# Mutating a minibinder against a ChsH2 OB-fold protein

The target is a ChsH2 C-terminal OB-fold domain-containing protein from Nevskiaceae, possibly represented here by a single domain.

Target sequence: MSEPSAPPISKRRSGQVMGGAFVSDPRCVVKGDKVIGVRCAHCRYPTSPPAPWCPACQHREQVEAEFGPGGTVWASTLVQIPVGRWAPPYAMAYIDLDDGPRVIAHLEAPAILAVGTRVNIVGGDDGDLIVRLA

Starting minibinder, 85 residues: GKRTETVDLPNGYKLVIEYDDDDDDDDDSVVTVVIKDKNGNTVVEMQAPRNKGDSVSYELDGNILAVYVYDDDGTRIPLFVFEIQ

Predicted starting complex, target first:
């Protein structure tokens, strides 16, 4: 039985949820200026947090990896309402890390960054990744 | 050159999508997606890449709004989910 093409909205995960609980997937494990994940032992596909199988090739063996600090803004938002523990205004972005994967991060400054802007991971804050303009 | 789409949401909220049709130097462009509350105040503003010619996709299920852009293959990439108050 094939999976539906789109799950119900209430079951979808996004990098940002406004007006309610924010859902960030994956949850970040940060060591210094790096985020922790895995690479597929077969195809090197990066994943954070680890999936039970490689999402790209379904191989089961994966090797721990660190990603960052450098990345590029894919999309950025400025939020003017409180979500979770973050008081407005706060800014966030989807970041394509240079060696993958795409991650969700809070920006140090409460201002949108333009698509394509270079950033660096500077640390974590209770499971949230923090980046700044490079 | 900008084109704006405005969608009425429940409780007087609005979804405002600004397309930049004058950005012809690249294959891609940037879209700005804004949620306004019933008083006209901006509560979310997001800038995201968009392939030229694509529309922003959105779905509303009760008071839950999901917003997407499309990748090159026509697959939807989620931008955010917003619960209208």

The target's site centers on a strand running from W74 to V79, along with Y94, the loop residues Q80, I81, I112 and V115, and an N-terminal stretch that includes I9 and M18. In the starting design, the binder's strand 4 forms backbone hydrogen bonds with target S76, L78 and Q80, while strands 3, 5, 6 and 7 supply further contacts.

All structures and effects on binding described here are computed predictions, not measurements. Each variant is made from the best design so far and compared with it.

## 1. P49V/Y68W

Binder P49, in strand 4, rests against target W74 and V115, while Y68 in strand 6 has no steady target contact. Is P49V/Y68W predicted to raise, lower or preserve binding?

Prediction: It lowers binding sharply, and the variant cannot be placed reliably on the target. Valine may fit less well than the proline ring, or the larger tryptophan may disturb the binder's own sheet. The effects cannot be separated, and neither mutation is kept.

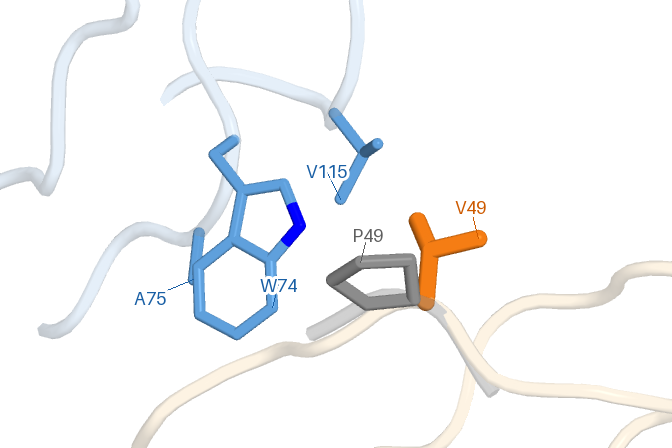
P49V laid onto the earlier design's pose, with the old side chain gray, the new one orange, and target W74, A75 and V115 blue. Dashes in these pictures mark polar contacts in a single prediction; some don't hold up in repeat predictions, and the text doesn't count them.

## 2. D27S/F80V

Binder D27 lies in a loop without steady target contact, and F80 in strand 7 leans on target M18. Weaker or stronger: the modelled binding with D27S/F80V?

Prediction: Stronger, and both mutations are carried forward. The binder shifts, and V80 sits against target T77 while S27 still has no lasting contact. Binder Q47 gains a hydrogen bond to the target's V115 backbone, and binder D71 and I77 reach target W74 and Y94, respectively. Some contacts go, including binder M46 with target Y94 and binder L79 with target W74. The smaller valine may let the binder settle more favorably, although a contribution from D27S cannot be excluded.

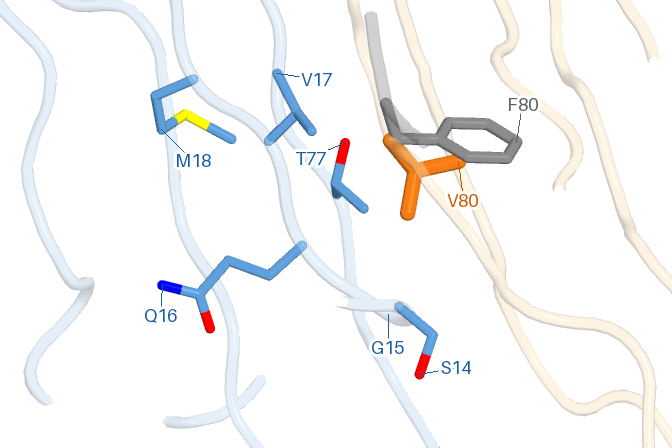
F80V beside target S14 through M18 and T77.

## 3. E45W

Binder E45, in strand 4, pairs its backbone with target L78 and touches target I112. In your opinion, does E45W push the predicted affinity up or down?

Prediction: Down, by a wide margin. No dependable bound arrangement emerges, and E45 stays. Although its target neighbors are hydrophobic, a rigid indole may not fit where the slender, flexible glutamate does.

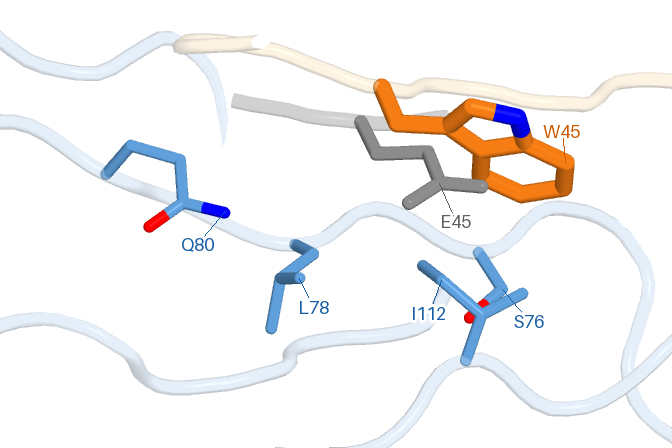
E45W with target S76, L78, Q80 and I112.

## 4. P78L

Binder P78, in strand 7, lies against target V17, and its backbone hydrogen-bonds to target Y94. Is the P78L variant predicted to be the better binder here?

Prediction: No, it is predicted to be far worse and is dropped. The bond to Y94 survives, but neither the new leucine nor binder V81 holds the contact with target V17. Proline restricts the backbone, and may thereby shape strand 7 to meet the target's N-terminal stretch.

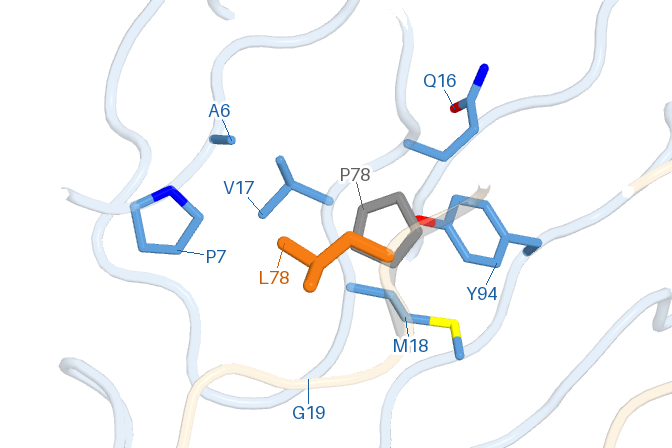
P78L near target Q16, V17, M18, G19 and Y94.

## 5. A48D/V81I

Binder A48, in strand 4, grazes target W74, A75 and V115, while V81 in strand 7 contacts target V17. True or false: A48D/V81I strengthens computed binding.

Prediction: False; computed binding gets much weaker, with no trustworthy placement of the binder. Aspartate may be costly because it brings a charge to a nonpolar patch, but the extra bulk of isoleucine could also matter. Both mutations are discarded.

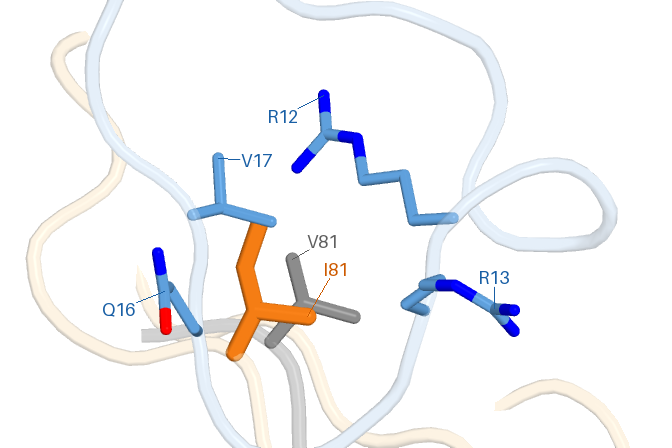
V81I laid onto the earlier design's pose, with target R12, R13, Q16 and V17.

## 6. E83H

Binder E83, near the end of strand 7, has no persistent target contact in the best design so far. After E83H, how well is this binder expected to bind?

Prediction: Probably less well than before, so E83 stays. Histidine finds no steady partner either. Binder D71 trades its contact with target W74 for a salt bridge to target R102, and binder L79 loses its backbone hydrogen bond to target T77. A negative charge may suit the target's basic N-terminal stretch, but the contacts at position 83 do not explain the result.

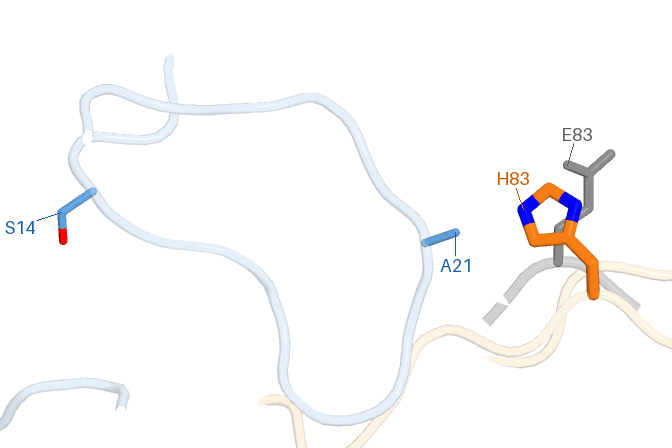
E83H with target S14 and A21.

## 7. V80P

Binder V80, in strand 7, sits against target T77. Indicate whether V80P raises, lowers or preserves predicted binding.

Prediction: It lowers it greatly, and valine is retained. Proline still touches T77, but neighboring binder L79 loses its backbone hydrogen bond to that residue. Binder I64 and V81 also part from target I9 and V17, respectively. Proline lacks an amide hydrogen and often distorts strands, which probably outweighs the preserved packing.

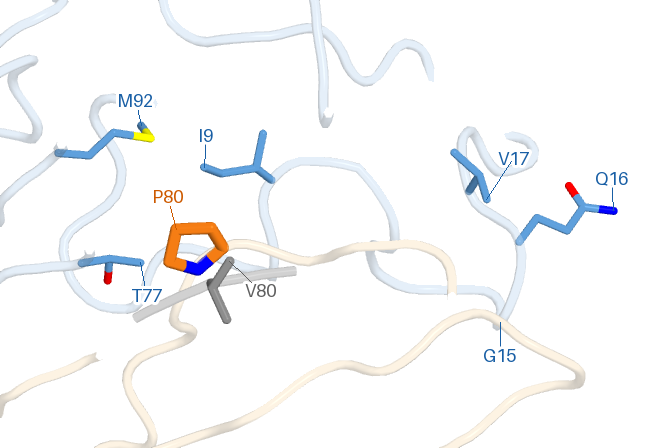
V80P among target I9, G15, Q16, V17, T77 and M92.

## 8. T42R/A48G

Binder T42, in the loop before strand 4, brushes target Q80, and A48 makes only light contact with target W74, A75 and V115. Weaker or stronger: the modelled binding with T42R/A48G?

Prediction: Much weaker, and neither mutation is kept. Both new residues remain marginal contacts, yet the binder shifts. Binder M46 gains target A75 and S76, and the backbone of binder E45 bonds to target T77, but the contacts that Q47, D71 and I77 gained in variant 2 disappear. Glycine may loosen strand 4, though arginine's part is unresolved.

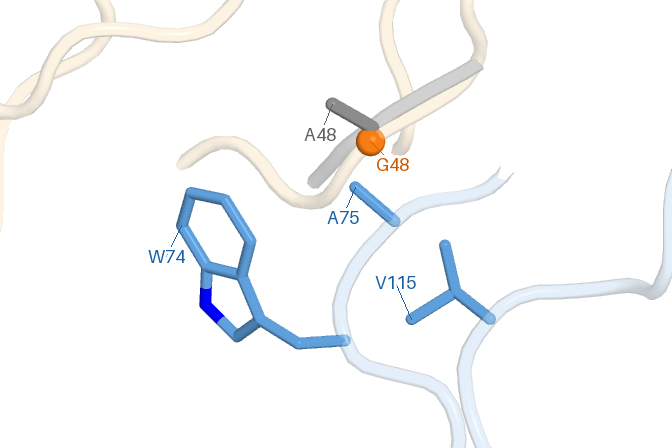
A48G facing target W74, A75 and V115.

## 9. V43L

Binder V43, at the start of strand 4, pairs its backbone with target Q80 and rests on target I81. Would you expect V43L to push the computed affinity up or down?

Prediction: Up, and V43L joins D27S/F80V in the best design so far. Leucine keeps the same partners. Elsewhere, binder Q47 settles against target V115, binder D71 forms a salt bridge with target R102, and binder L79 pairs its backbone with target M18, while binder V81 leaves target V17. The longer side chain may fit better against I81 and subtly adjust the rest of the interface.

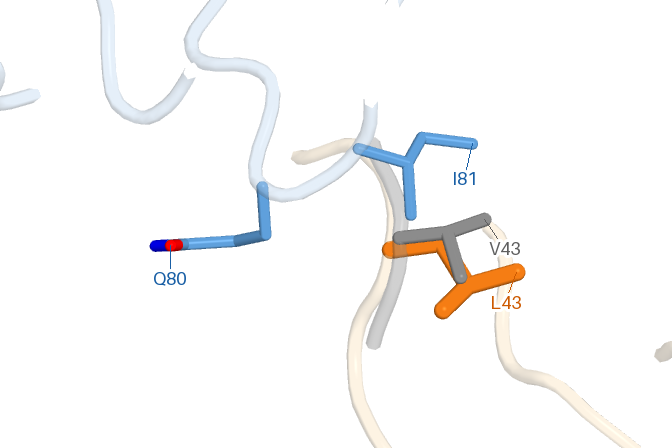
V43L beside target Q80 and I81.

## 10. E45D/D61L

Binder E45 pairs its backbone with target L78 and now lies against both L78 and I112. Binder D61, in strand 5, touches target I9. Is the E45D/D61L variant predicted to be the better binder?

Prediction: No, it is predicted to be far worse, with no well-defined bound position. Aspartate may be too short to reproduce glutamate's packing, but leucine at 61 could share the responsibility. The pair is rejected.

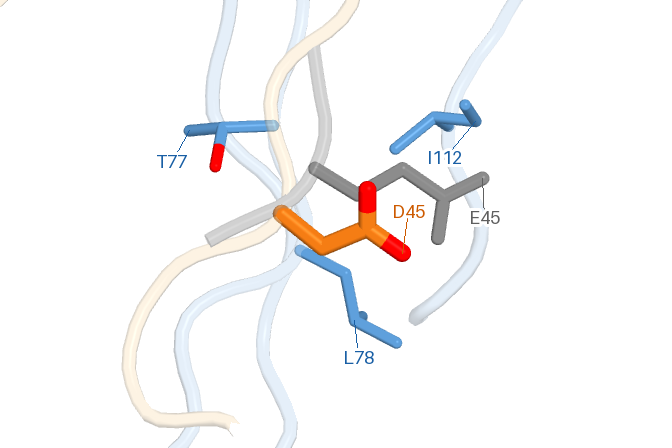
E45D with target T77, L78 and I112.

## 11. I77V/P78L

In strand 7, binder I77 contacts target W74 and Y94. Binder P78 now rests on target M18, with its backbone bonded to Y94. True or false: I77V/P78L strengthens predicted binding.

Prediction: False; predicted binding gets much weaker, and neither mutation is kept. Valine retains isoleucine's partners, while leucine keeps the Y94 bond but meets target G19 in place of M18. Binder Y68 gains a hydrogen bond to target R12, but the losses include binder E45 against target I112 and binder F82 against target V83. Given variant 4, removing the proline is the likelier cause.

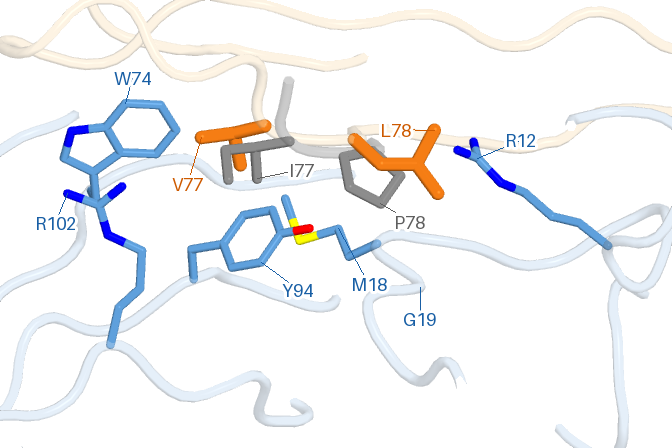
I77V/P78L with target R12, M18, G19, W74, Y94 and R102.

## 12. P78L in the V43L background

Here binder P78, which contacts target M18 and Y94, changes while I77 stays in place. After P78L, how well is this binder expected to bind?

Prediction: Probably far less well than before, so proline remains. Leucine preserves the backbone bond to Y94 but loses M18. The binder shifts, pulling its V30 and Q47 out of their packing with target V115 and breaking the salt bridge to target R102. The penalty thus arises without I77V, supporting the idea that proline's shape helps seat strand 7.

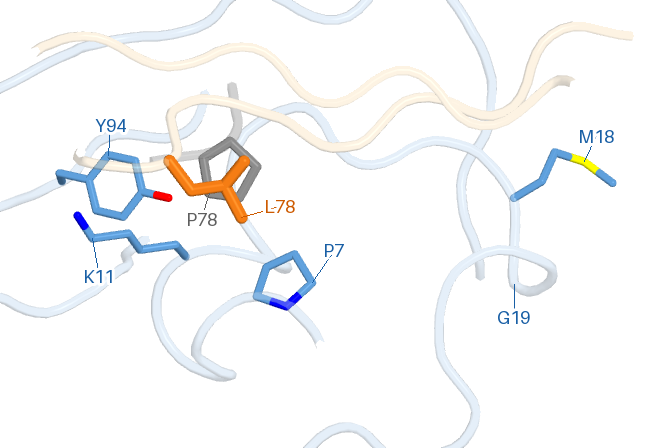
P78L with target P7, K11, M18, G19 and Y94.

## 13. D61E

Binder D61, in strand 5, lies against target I9. Indicate whether D61E raises, lowers or preserves modelled binding.

Prediction: It roughly preserves it, and D61 stays. Glutamate only skims target P8, I9 and S10. The charge is unchanged, and the looser contact suggests that close packing at this position contributes little.

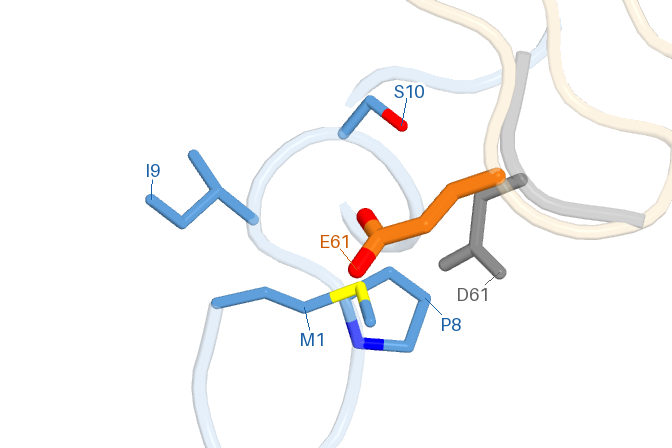
D61E near target M1, P8, I9 and S10.

## 14. V34Y

Binder V34, in strand 3, makes no consistent contact with the target. Weaker or stronger: the predicted binding with V34Y?

Prediction: Neither, and the mutation is not adopted. Tyrosine also stays out of the interface. Binder Q47 moves its packing from target V115 to I112, and binder F82 loses target V83, with little net effect. The ring is probably tolerated because it suits a strand and need not fit against the target.

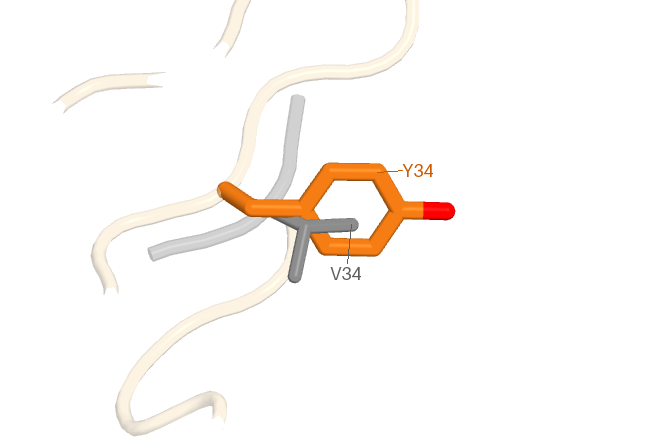
V34Y, with no target residue close enough to be drawn.

## 15. E45G/V69L

Binder E45 bonds to the backbone of target L78 and lies across L78 and I112, while V69 in strand 6 touches target W74. In your view, does E45G/V69L push the predicted affinity up or down?

Prediction: Steeply down, and both mutations are dropped. Glycine keeps the L78 pairing and adds a backbone bond to target T77, and leucine still meets W74. However, the binder shifts, its L79 loses hydrogen bonds to target M18 and T77, and its D71 separates from target R102. Glycine may cost both packing and strand rigidity, although V69L is not tested alone.

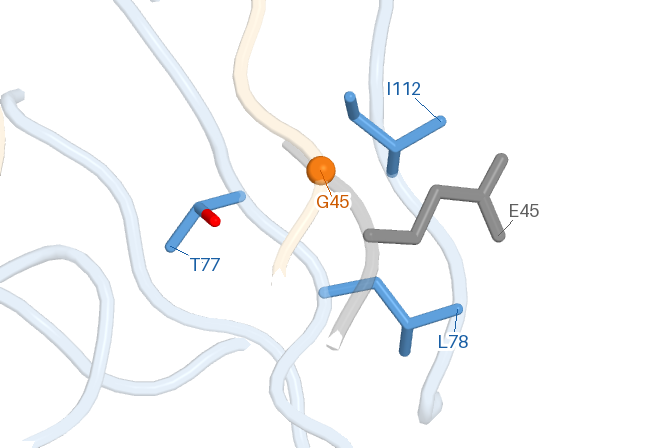
E45G beside target T77, L78 and I112.

## 16. V44T

Binder V44, in strand 4, nestles against target V79. Is the V44T variant predicted to be the better binder here?

Prediction: No, it is predicted to be far worse, so V44 stays. Threonine makes only glancing contact with target L78 and V79. Binder P49 gains target A75, but strand 7 loses backbone pairing with target Q16 and M18 and packing against target V83. Threonine is close to valine in shape, so the likely problem is a hydroxyl in a hydrophobic contact.

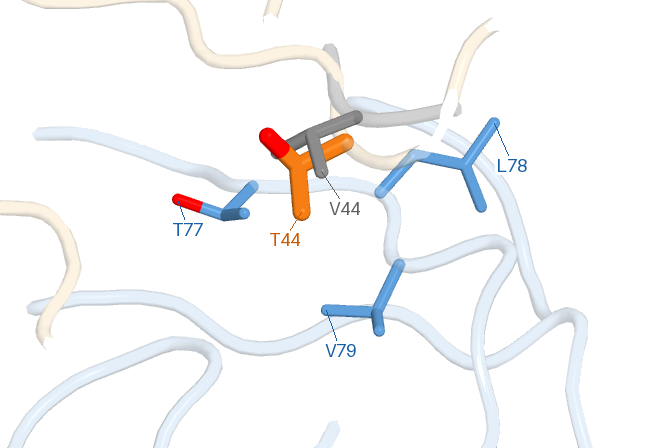
V44T with target T77, L78 and V79.

## 17. E45R

Binder E45 carries a negative charge beside its nonpolar partners, target L78 and I112. True or false: E45R strengthens computed binding.

Prediction: False; computed binding gets much weaker, and the binder's placement becomes uncertain. E45 is retained. Arginine also has an aliphatic stem, so its greater length or reversed charge may be the difficulty.

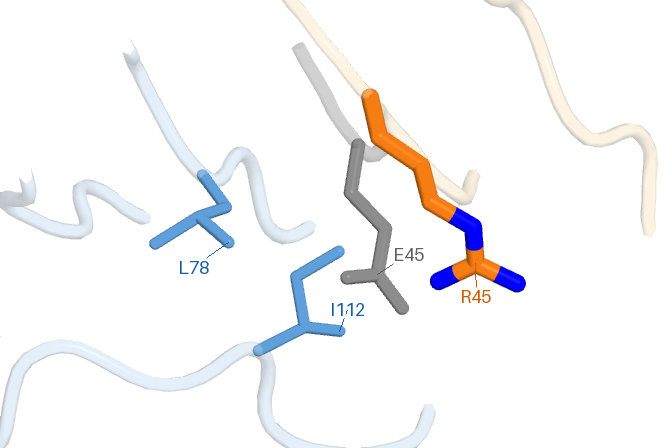
E45R next to target L78 and I112.

## 18. F82W

Binder F82, in strand 7, covers target I81 and V83. After F82W, how well is this binder expected to bind?

Prediction: Probably about as well as before, and F82 stays. Tryptophan keeps the same partners. Binder I64 and V81 gain contact with target S14, while the salt bridge to target R102 and the packing of binder Q47 against target V115 are lost. This hydrophobic patch appears to accept either ring.

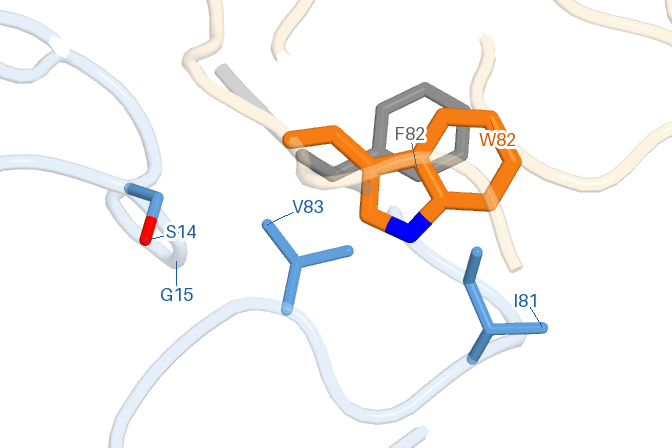
F82W with target S14, G15, I81 and V83.

## The best design and what the target favors

The best design overall is variant 9, which carries D27S/V43L/F80V. It is predicted to bind far better than the starting design, and its interface is modelled with confidence.

Final sequence: GKRTETVDLPNGYKLVIEYDDDDDDDSDSVVTVVIKDKNGNTLVEMQAPRNKGDSVSYELDGNILAVYVYDDDGTRIPLVVFEIQ

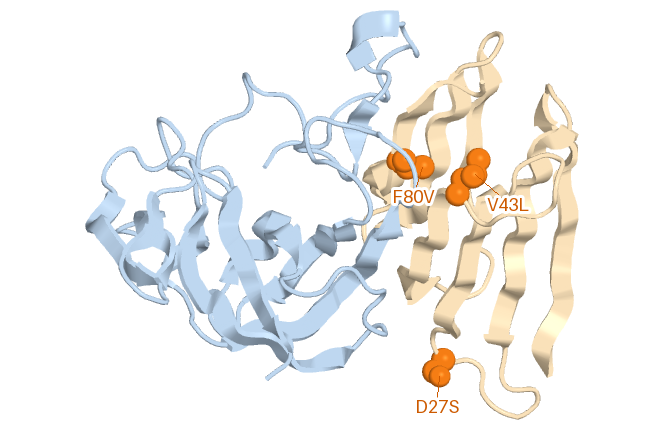
The final complex, with the target pale blue, the binder pale orange, and the side chains changed by D27S/V43L/F80V as orange spheres.

The predictions favor a binder that pairs backbones with two parts of the target. In strand 4, binder L43, E45 and Q47 pair with target Q80, L78 and S76. In strand 7, binder L79 pairs with target M18, and binder V81 with target G15 and Q16. Around these, binder P49, V69 and I77 cover target W74, and binder D71 and E83 form salt bridges with target R102 and K11, respectively.

Among the binder side chains tried, the predictions favor leucine at 43, nonpolar valine at 44, glutamate at 45 and 83, and proline at 78. Valine also appears to suit position 80, although its advantage over phenylalanine is seen only together with D27S. There is latitude for either acid at 61, phenylalanine or tryptophan at 82, and tyrosine at 34.

The predictions argue against a hydroxyl at 44, tryptophan or arginine at 45, leucine at 78, proline at 80 and histidine at 83. Shortening binder E45 or replacing A48 or P49 also looks risky, though that evidence comes only from paired mutations.